The starting design is an antibody Fv with no reliably predicted position on its target, a YozE SAM-like domain-containing protein from Streptomyces. Every structure and outcome here is computed, and none comes from a measurement.

Target sequence: MNDTADFTRWLKSHTDELNRLGSFARAVANDPHWPAAATVETYREYLEGRGAAPEVIDTLRQAWNEFQHQPHSH

Starting design: VH: QVQLVQSGAEVKKPGASVKVSCKASGYTSTDSFMHWVRQAPGQGLEWMGRILLFLNKIKYAPRLQDRVTMTRDTSTSTVYMELSSLRSEDTAVYYCARTEHDLNTYSDYWGQGTTVTVSS VL: DVVMTQSPLSLPVTLGQPASISCKSSQSLLNGQGEEMLNWFQQRPGQSPRRLIYEASNRDSGVPDRFSGSGSGTDFTLKISRVEAEDVGVYYCMQTVKTPLTFGQGTRLEIK

This is the structural model for those sequences.
């Protein structure tokens, strides 16, 4: 099981992708207030507190699921 | 709302260089790629490359990579495309564009186009 | 490079009738996240291109409901349910799965 510190690092490795994951990665990379190593619930609360649209919250959830199911995390 | 305003038309001779600017006005909450796309008279669209404005990640179309340079000035929200060793087949309208899906759902903005004419 | 092939290249249509444009890619446009990385653009005479559809089937904001996109893998279709005079222009598909990004040749839609 990967932890939340690994999630942010994993996410930032996707900043060159022309898709929703890539857009989310770029937003995180440009956000100086992105929470340090935290639970996915903390990230969701952070984004909701900043007025994130439901699609952004869905993107966080999908990214987290992909991170947890990536092959090397077994 | 984002607006992309490009520099004016250029007439050049073969072998010269041209540098086209694209200034973004209005605000977005996230960085995204600025693409350059050109269209020769009566022809279709050709992607030239892209630059990620704040993270400075750049990719060029391989056909053009030896002649094209893309740069940015984050203080003025401006990107530049320079094409060197111009040939007559480089005569085209050059567009800057932001066309990726972003976190706020949609991001489709195009500059007005810059006509570059290369003639002897 | 991913080659994008449109058909037809010229599409005369009677006002109020449907139109359909095909786009085929030389390789799958499905990415690792399950997204179909195919966009559709409209270029009206004398204007910059405008995106109509992203990720094969999602209409951009402000695009009329008469435009719809469908398809998967290598075969994609743009449909206009009832063509209006303002729909005259050239339509392009574009893949974003791999660099260099590539467009189809364009389909010129005209009112006959």
């Amino acid at each position: 099981m990967n932890d939340t510190a690994d999630f942010t690092r994993w996410l930032k490795s996707h900043t060159d992708e022309l898709n929703r994951l890539g857009s989310f990665a770029r937003a995180v990379a440009n956000d100086p207030h992105w929470p340090a190593a935290a639970t996915v619930e903390t990230y969701r609360e952070y984004l909701e507190g900043r007025g994130a649209a439901p699609e952004v919250i869905d993107t966080l959830r999908q990214a987290w699921n992909e991170f947890q199911h990536q092959p090397h995390s077994h | 709302q984002v607006q992309l305003v490009q520099s004016g038309a250029e007439v050049k001779k073969p072998g010269a260089s041209v540098k086209v600017s694209c200034k973004a006005s209005g605000y977005t909450s996230t960085d995204s790629f600025m693409h350059w796309v050109r269209q020769a008279p009566g022809q279709g669209l050709e992607w030239m490359g892209r630059i990620l404005l704040f993270l400075n990640k750049i990719k060029y179309a391989p056909r053009l990579q030896d002649r094209v340079t893309m740069t940015r000035d984050t203080s003025t929200s401006t990107v530049y495309m320079e094409l060197s060793s111009l040939r007559s087949e480089d005569t085209a309208v050059y567009y800057c564009a932001r066309t990726e899906h972003d976190l706020n759902t949609y991001s489709d903005y195009w500059g007005q186009g810059t006509t570059v004419t290369v003639s002897s | 490079d991913v080659v994008m092939t449109q058909s037809p290249l010229s599409l005369p249509v009677t006002l109020g009738q449907p139109a359909s444009i095909s786009c085929k890619s030389s390789q799958s446009l499905l990415n690792g996240q399950g997204e179909e990385m195919l966009n559709w653009f409209q270029q009206r005479p004398g204007q910059s291109p405008r995106r109509l559809i992203y990720e094969a089937s999602n209409r951009d904001s402000g695009v009329p409901d008469r435009f719809s996109g469908s398809g998967s893998g290598t075969d994609f279709t743009l449909k206009i349910s009832r063509v209006e005079a303002e729909d005259v222009g050239v339509y392009y598909c574009m893949q974003t799965v791999k660099t260099p990004l590539t467009f189809g040749q364009g389909t010129r839609l005209e009112i006959k």

Binder residues are marked HC for the heavy chain or LC for the light chain. Numbering runs sequentially along each chain and follows no antibody scheme. Each round is compared with the working design, the best one so far.

Problem 1. Is this binder worse after HC Leu52Val and LC Asn31Asp/Thr96Arg than the starting design is?

Solution. Yes, it is predicted to bind worse. The replacements shorten a hydrophobic side chain in CDR-H2 and add charges to CDR-L1 and CDR-L3. Neither design settles on the target, so contacts cannot explain the loss, and no single replacement can be blamed.

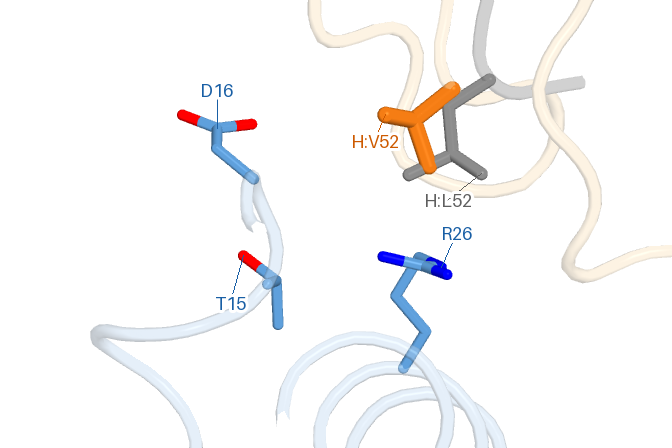
HC Leu52Val, with the old side chain in gray, the new one in orange, and target Thr15, Asp16 and Arg26 in blue. In every panel, a dashed line is a polar contact in that particular model; the text counts only contacts that most of the models share.

Problem 2. Should I prioritize LC Glu35Tyr/Met37Tyr/Glu55Val when choosing which binders to make?

Solution. No, deprioritize it; predicted binding falls. CDR-L1 gains aromatic rings, and CDR-L1 and CDR-L2 each lose a negative charge. Tyrosine is common at antibody interfaces, but this combination still has no clear placement on the target.

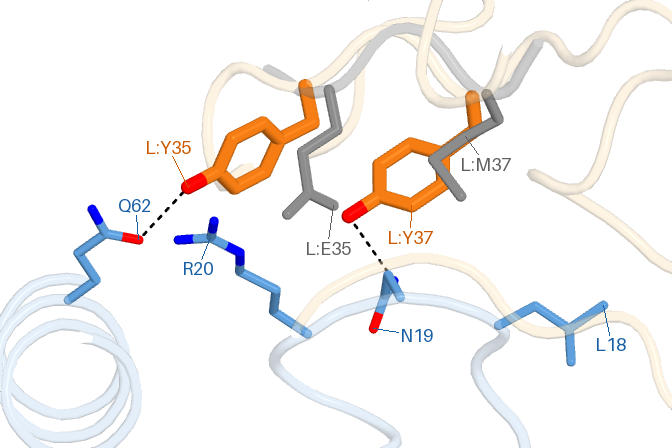
LC Glu35Tyr/Met37Tyr with target Leu18, Asn19, Arg20 and Gln62.

Problem 3. Would swapping the working design for the HC Leu52Phe variant improve our hit against the target?

Solution. No, the prediction is a setback. This CDR-H2 position now holds a larger, aromatic side chain, and there are again no dependable contacts to interpret. The starting design remains the working design.

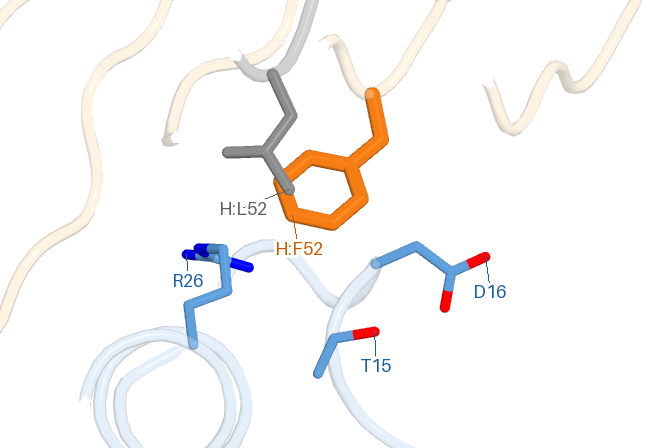
HC Leu52Phe with target Thr15, Asp16 and Arg26.

Problem 4. Suppose HC Ser107Lys were present. Would this become a poorer binder of the target?

Solution. No, it is predicted to be a better one, and the replacement is kept. A small hydroxyl side chain in CDR-H3 becomes long and positive, and the binder now takes a defined position. HC Lys107 itself makes no lasting contact with the target, so its effect may be indirect, through loop shape or overall charge.

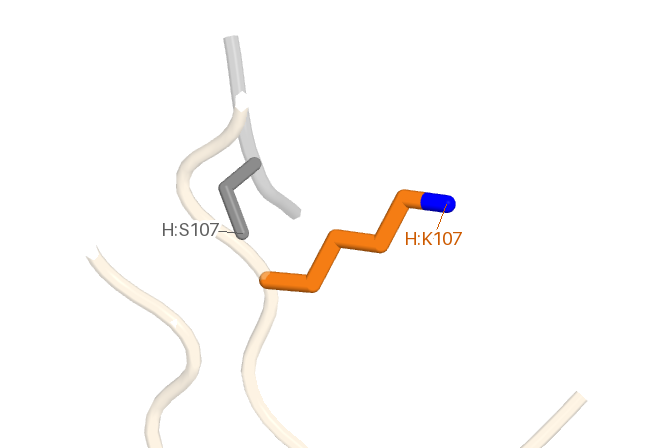
HC Ser107Lys, with no target residue near enough to be drawn.

Problem 5. Is the binder worse after LC Glu35Asn/Met37Gln than the working design is?

Solution. Yes, it is predicted to bind far worse. In CDR-L1, LC Glu35 lies against target Arg20 and hydrogen-bonds to its backbone, while LC Met37 rests on target Asn19. With amides at both positions, the binder loses its defined placement. The missing charge, reach or hydrophobic surface could each matter, but this round cannot separate them.

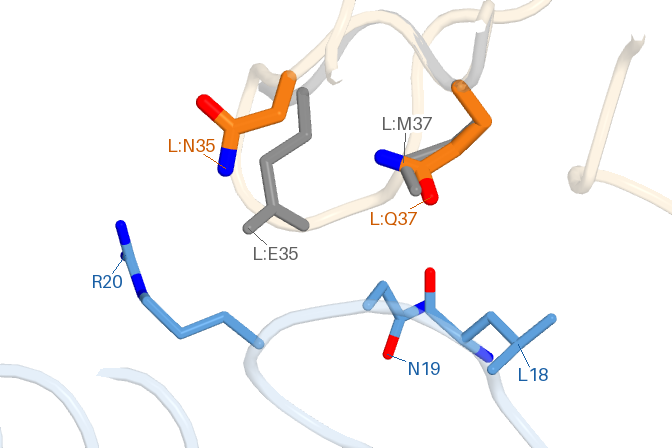
LC Glu35Asn/Met37Gln overlaid on the working design's pose, with target Leu18, Asn19 and Arg20.

Problem 6. Should I prioritize LC Thr96Ile when choosing what to make?

Solution. There is no particular reason to; predicted binding is about the same. This CDR-L3 residue sits against target Leu18 as either threonine or isoleucine, whose similar branching may let them fill the space alike. The working design stays as it is.

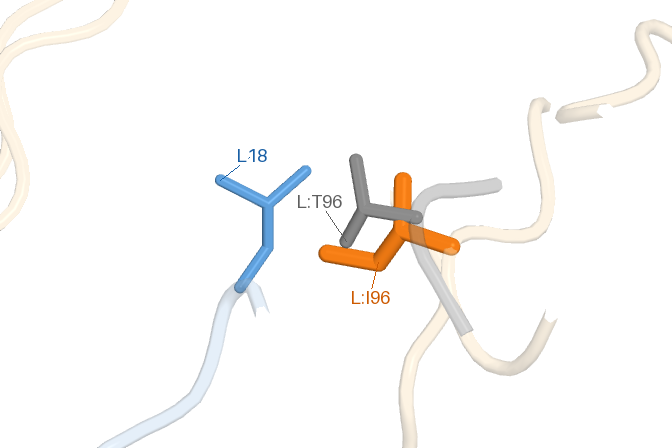
LC Thr96Ile beside target Leu18.

Problem 7. Would swapping the working design for the HC Asp102Thr variant improve our hit?

Solution. No, it is computed to be a lateral change and is not adopted. This CDR-H3 residue only grazes target Ser23, with or without its charge. Elsewhere, HC Phe54 meets target Ala29, HC Leu55 leaves target Ala29 and Asn30, and HC Asp31 loses its hydrogen bond to target Asn30.

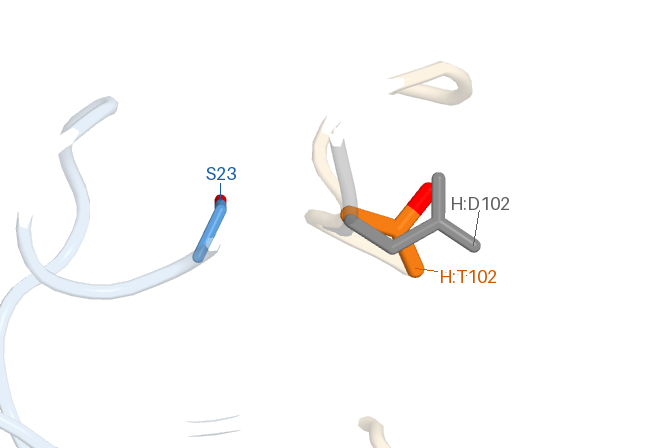
HC Asp102Thr beside target Ser23.

Problem 8. Suppose HC Phe33Tyr were present. Would this become a poorer binder?

Solution. Yes, a far poorer one in the prediction. HC Phe33, in CDR-H1, nestles against target Asp16, Leu18 and Arg26, whereas the tyrosine variant has no reliable placement. Only a hydroxyl is added, which suggests that the site lacks room for it or cannot satisfy it once buried.

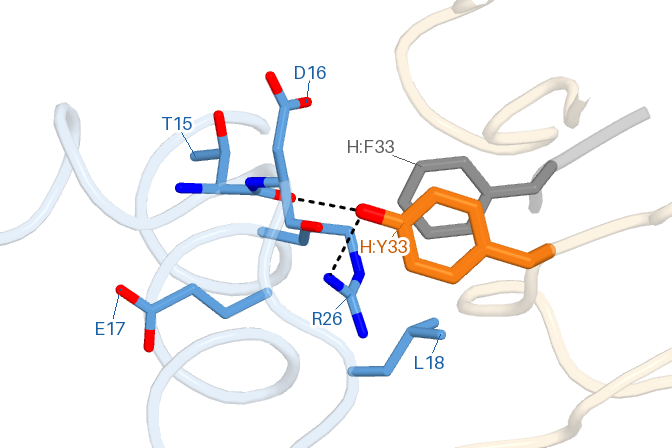
HC Phe33Tyr with target Thr15, Asp16, Glu17, Leu18 and Arg26.

Problem 9. Is the binder worse after HC Leu103Asp than the working design is?

Solution. Yes, it is expected to bind far worse. HC Leu103, in CDR-H3, lies against target Ser23, Phe24 and Val56, a largely hydrophobic patch. With aspartate, the binder no longer finds a clear position. A carboxylate there would probably give up its water without finding a compensating charge.

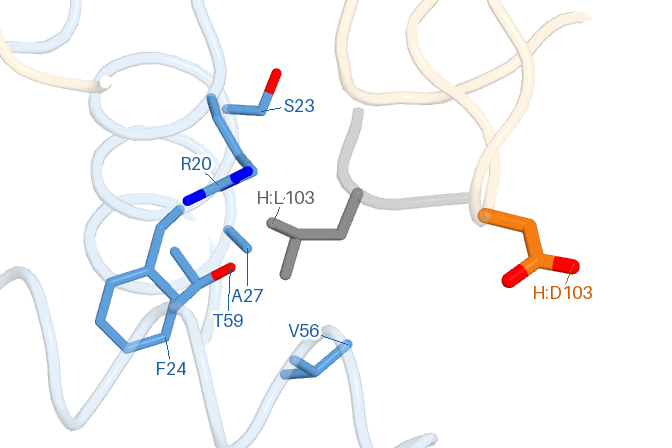
HC Leu103Asp overlaid on the working design's pose, with target Arg20, Ser23, Phe24, Ala27, Val56 and Thr59.

Problem 10. Should I prioritize a binder carrying HC Phe33Gln and LC Met37Arg?

Solution. No, deprioritize it; modelled binding falls. HC Gln33 only brushes target Leu18 and Arg26 and loses the ring's contact with target Asp16. LC Arg37 stays against target Asn19 and adds a hydrogen bond to the backbone of target Leu18.

Hydrogen bonds also form from HC Tyr106 to target Glu55 and from LC Gln33 to target Asn19, and LC Glu55 makes a salt bridge with target Arg20. HC Asp31, HC Leu52 and HC Leu55 lose contact with target Asn30, Thr15 and Ala29, respectively. The new polar links may not repay the lost packing, though neither replacement is tested alone.

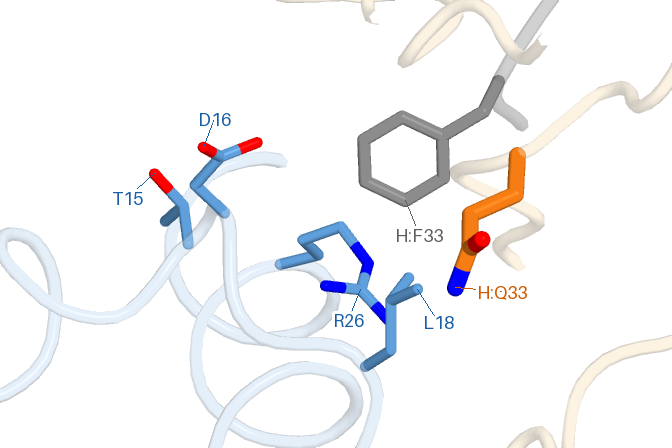
HC Phe33Gln with target Thr15, Asp16, Leu18 and Arg26.

Problem 11. Would swapping the working design for the variant with HC Asp31Gly/Leu55Phe and LC Asn58Ile improve our hit?

Solution. Yes, it is a predicted improvement, and all three replacements carry forward. In CDR-H2, HC Leu55 touches target Thr15, Ala29 and Asn30, while HC Phe55 lies against target Arg26 and Ala29. In CDR-H1, HC Gly31 gives up the aspartate's hydrogen bond to target Asn30 and just skims target Arg26. LC position 58, in CDR-L2, holds no persistent contact either way.

Nearby, HC Thr30 meets target Asn30, HC Leu52 shifts from target Thr15 to Asp16, and HC Arg50 loses its salt bridge with target Asp16. HC His101 trades a backbone hydrogen bond to target Ser23 for a hydrogen bond to target Arg26. An aromatic ring plausibly suits the flat end of that arginine, but the gain belongs to the set.

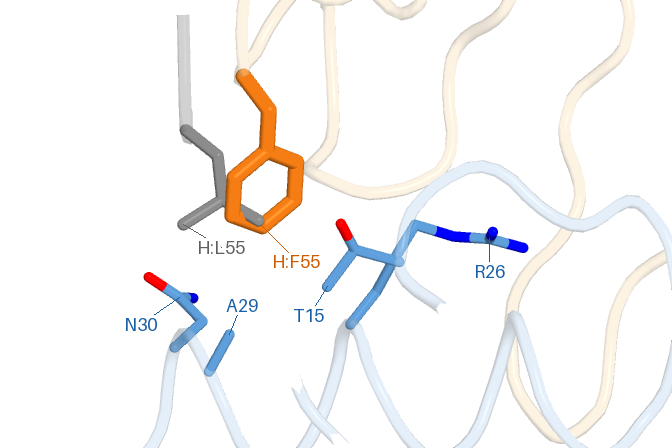
HC Leu55Phe with target Thr15, Arg26, Ala29 and Asn30.

Problem 12. Suppose LC Leu101His were present. Would the binder become a poorer one?

Solution. No, it is modelled as a better one and becomes the working design. Both side chains at this CDR-L3 position make only glancing contact with target Leu18. On the other chain, HC His101 exchanges its hydrogen bond to target Arg26 for backbone and side-chain bonds to target Ser23. The more polar replacement may therefore act by adjusting CDR-H3.

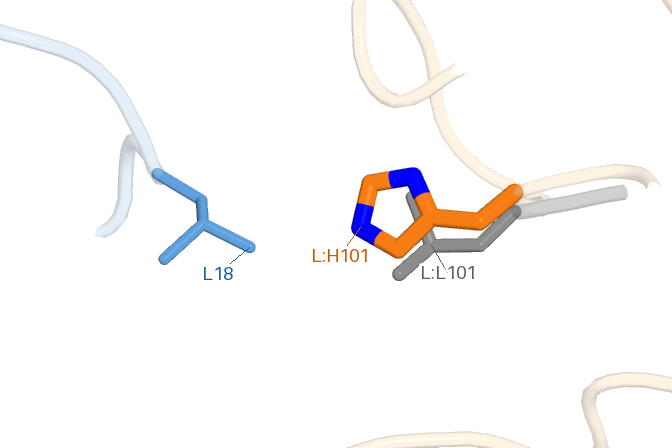
LC Leu101His beside target Leu18.

Problem 13. Is the binder worse after HC Phe55Val than the working design is?

Solution. Yes, it is computed to bind worse. The ring covers target Arg26 and Ala29, whereas valine keeps no stable contact, probably because it is too short. HC His101 switches back from target Ser23 to Arg26, and HC Lys57 loses its hydrogen bond to target Thr15. New salt bridges, from HC Lys57 to target Asp16 and from LC Glu35 to target Arg20, apparently do not compensate.

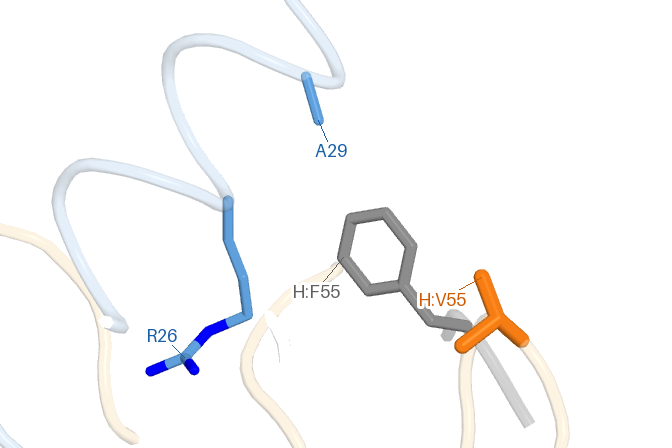
HC Phe55Val with target Arg26 and Ala29.

Problem 14. Should I prioritize HC Asp102Thr together with LC Thr96Ile?

Solution. Yes, prioritize the pair; predicted binding rises, and both are kept. HC Thr102 still grazes target Ser23 and LC Ile96 still rests on target Leu18, so the contacts do not explain the gain. Each was about neutral alone in an earlier design. Small effects may add up, or the intervening replacements may have changed their setting.

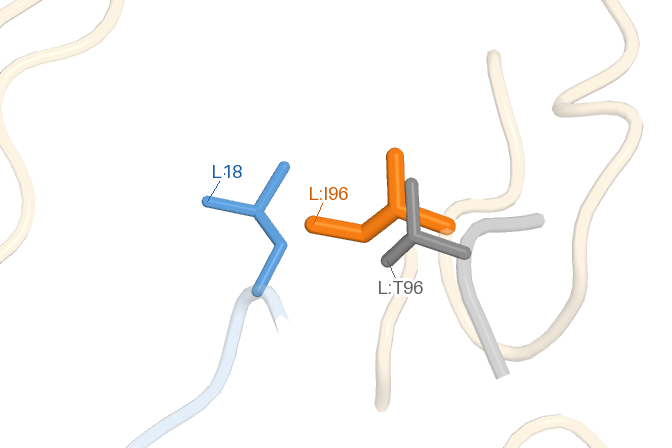
LC Thr96Ile with target Leu18.

Problem 15. Would swapping the working design for the HC Thr30Pro variant improve our hit?

Solution. No, a setback is expected. Either residue at this CDR-H1 position touches target Asn30. HC Arg50 gains packing against target Leu18, while HC Lys57 and LC Gln33 lose theirs against target Asp16 and Gln62, respectively. Proline restricts the backbone and may shift how the loop sits, so threonine stays.

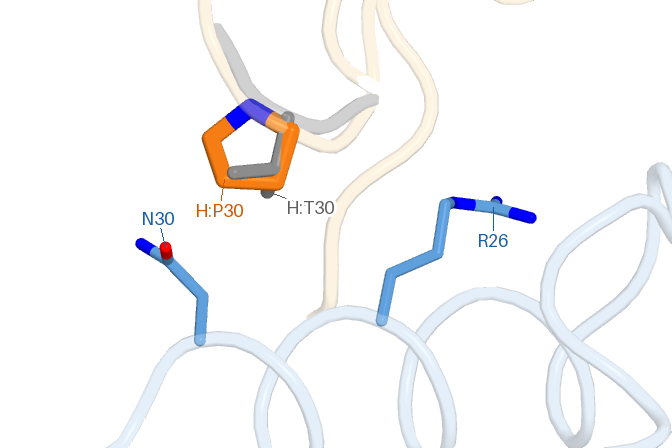
HC Thr30Pro with target Arg26 and Asn30.

Problem 16. Suppose HC Phe54Arg were present. Would this become a poorer binder of the target?

Solution. Yes, it is predicted to be poorer and is set aside. HC Phe54, in CDR-H2, leans on target Asn30, whereas arginine finds no consistent partner, although HC Arg50 gains contact with target Leu18. A flexible, charged side chain may prefer solvent to the surface the ring covers.

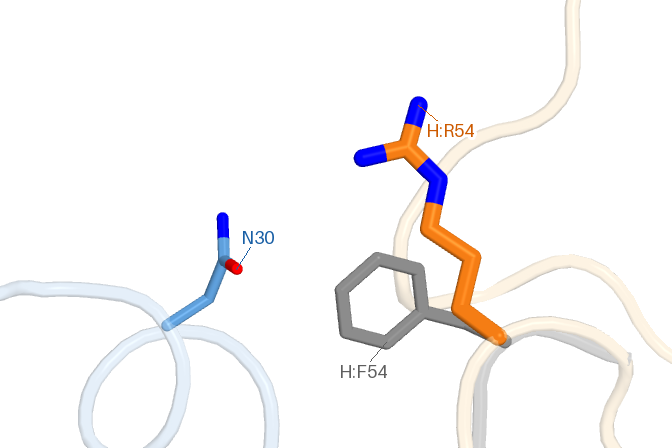
HC Phe54Arg beside target Asn30.

The best design overall comes from round 14 and carries HC Asp31Gly/Leu55Phe/Asp102Thr/Ser107Lys and LC Asn58Ile/Thr96Ile/Leu101His. It is predicted to bind far better than the starting design, with moderate confidence in the modelled interface.

Final design: VH: QVQLVQSGAEVKKPGASVKVSCKASGYTSTGSFMHWVRQAPGQGLEWMGRILLFFNKIKYAPRLQDRVTMTRDTSTSTVYMELSSLRSEDTAVYYCARTEHTLNTYKDYWGQGTTVTVSS VL: DVVMTQSPLSLPVTLGQPASISCKSSQSLLNGQGEEMLNWFQQRPGQSPRRLIYEASIRDSGVPDRFSGSGSGTDFTLKISRVEAEDVGVYYCMQIVKTPHTFGQGTRLEIK

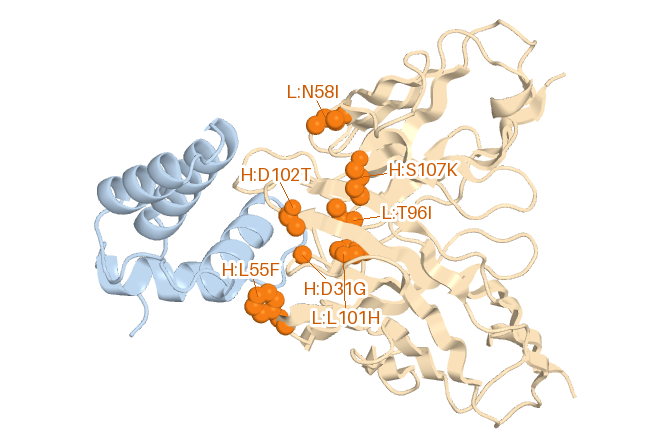
The whole final complex, with the target in pale blue, the binder in pale orange and the side chains that differ from the start as orange spheres.

For this target, the predictions favor hydrophobic and aromatic side chains at the main heavy-chain contacts. HC Phe33 fits against target Asp16, Leu18 and Arg26, and HC Leu103 covers target Ser23, Phe24, Ala27 and Val56. HC Phe55 lies on target Arg26 and Ala29, HC Leu52 on target Asp16 and Arg26, and HC Phe54 joins HC Thr30 at target Asn30. The light chain adds LC Met37 against target Asn19 and LC Ile96 against target Leu18.

Polar side chains complete the modelled interface. Positive HC Arg50, HC Lys57 and HC Lys59 engage the target loop at Thr15 and Asp16, and HC His101 hydrogen-bonds to target Ser23 and Arg26. Negative LC Glu35 pairs with target Arg20, while LC Gln33 hydrogen-bonds to target Arg20 and Glu66. The predictions also favor HC Lys107 and LC His101, despite little or no direct contact.

They argue most strongly against a hydroxyl on the HC Phe33 ring, an aspartate in place of HC Leu103, and paired amides at LC positions 35 and 37. They also disfavor valine at HC 55, arginine at HC 54 and proline at HC 30. Where a variant gives up aromatic packing and gains polar links elsewhere, the predictions favor keeping the ring.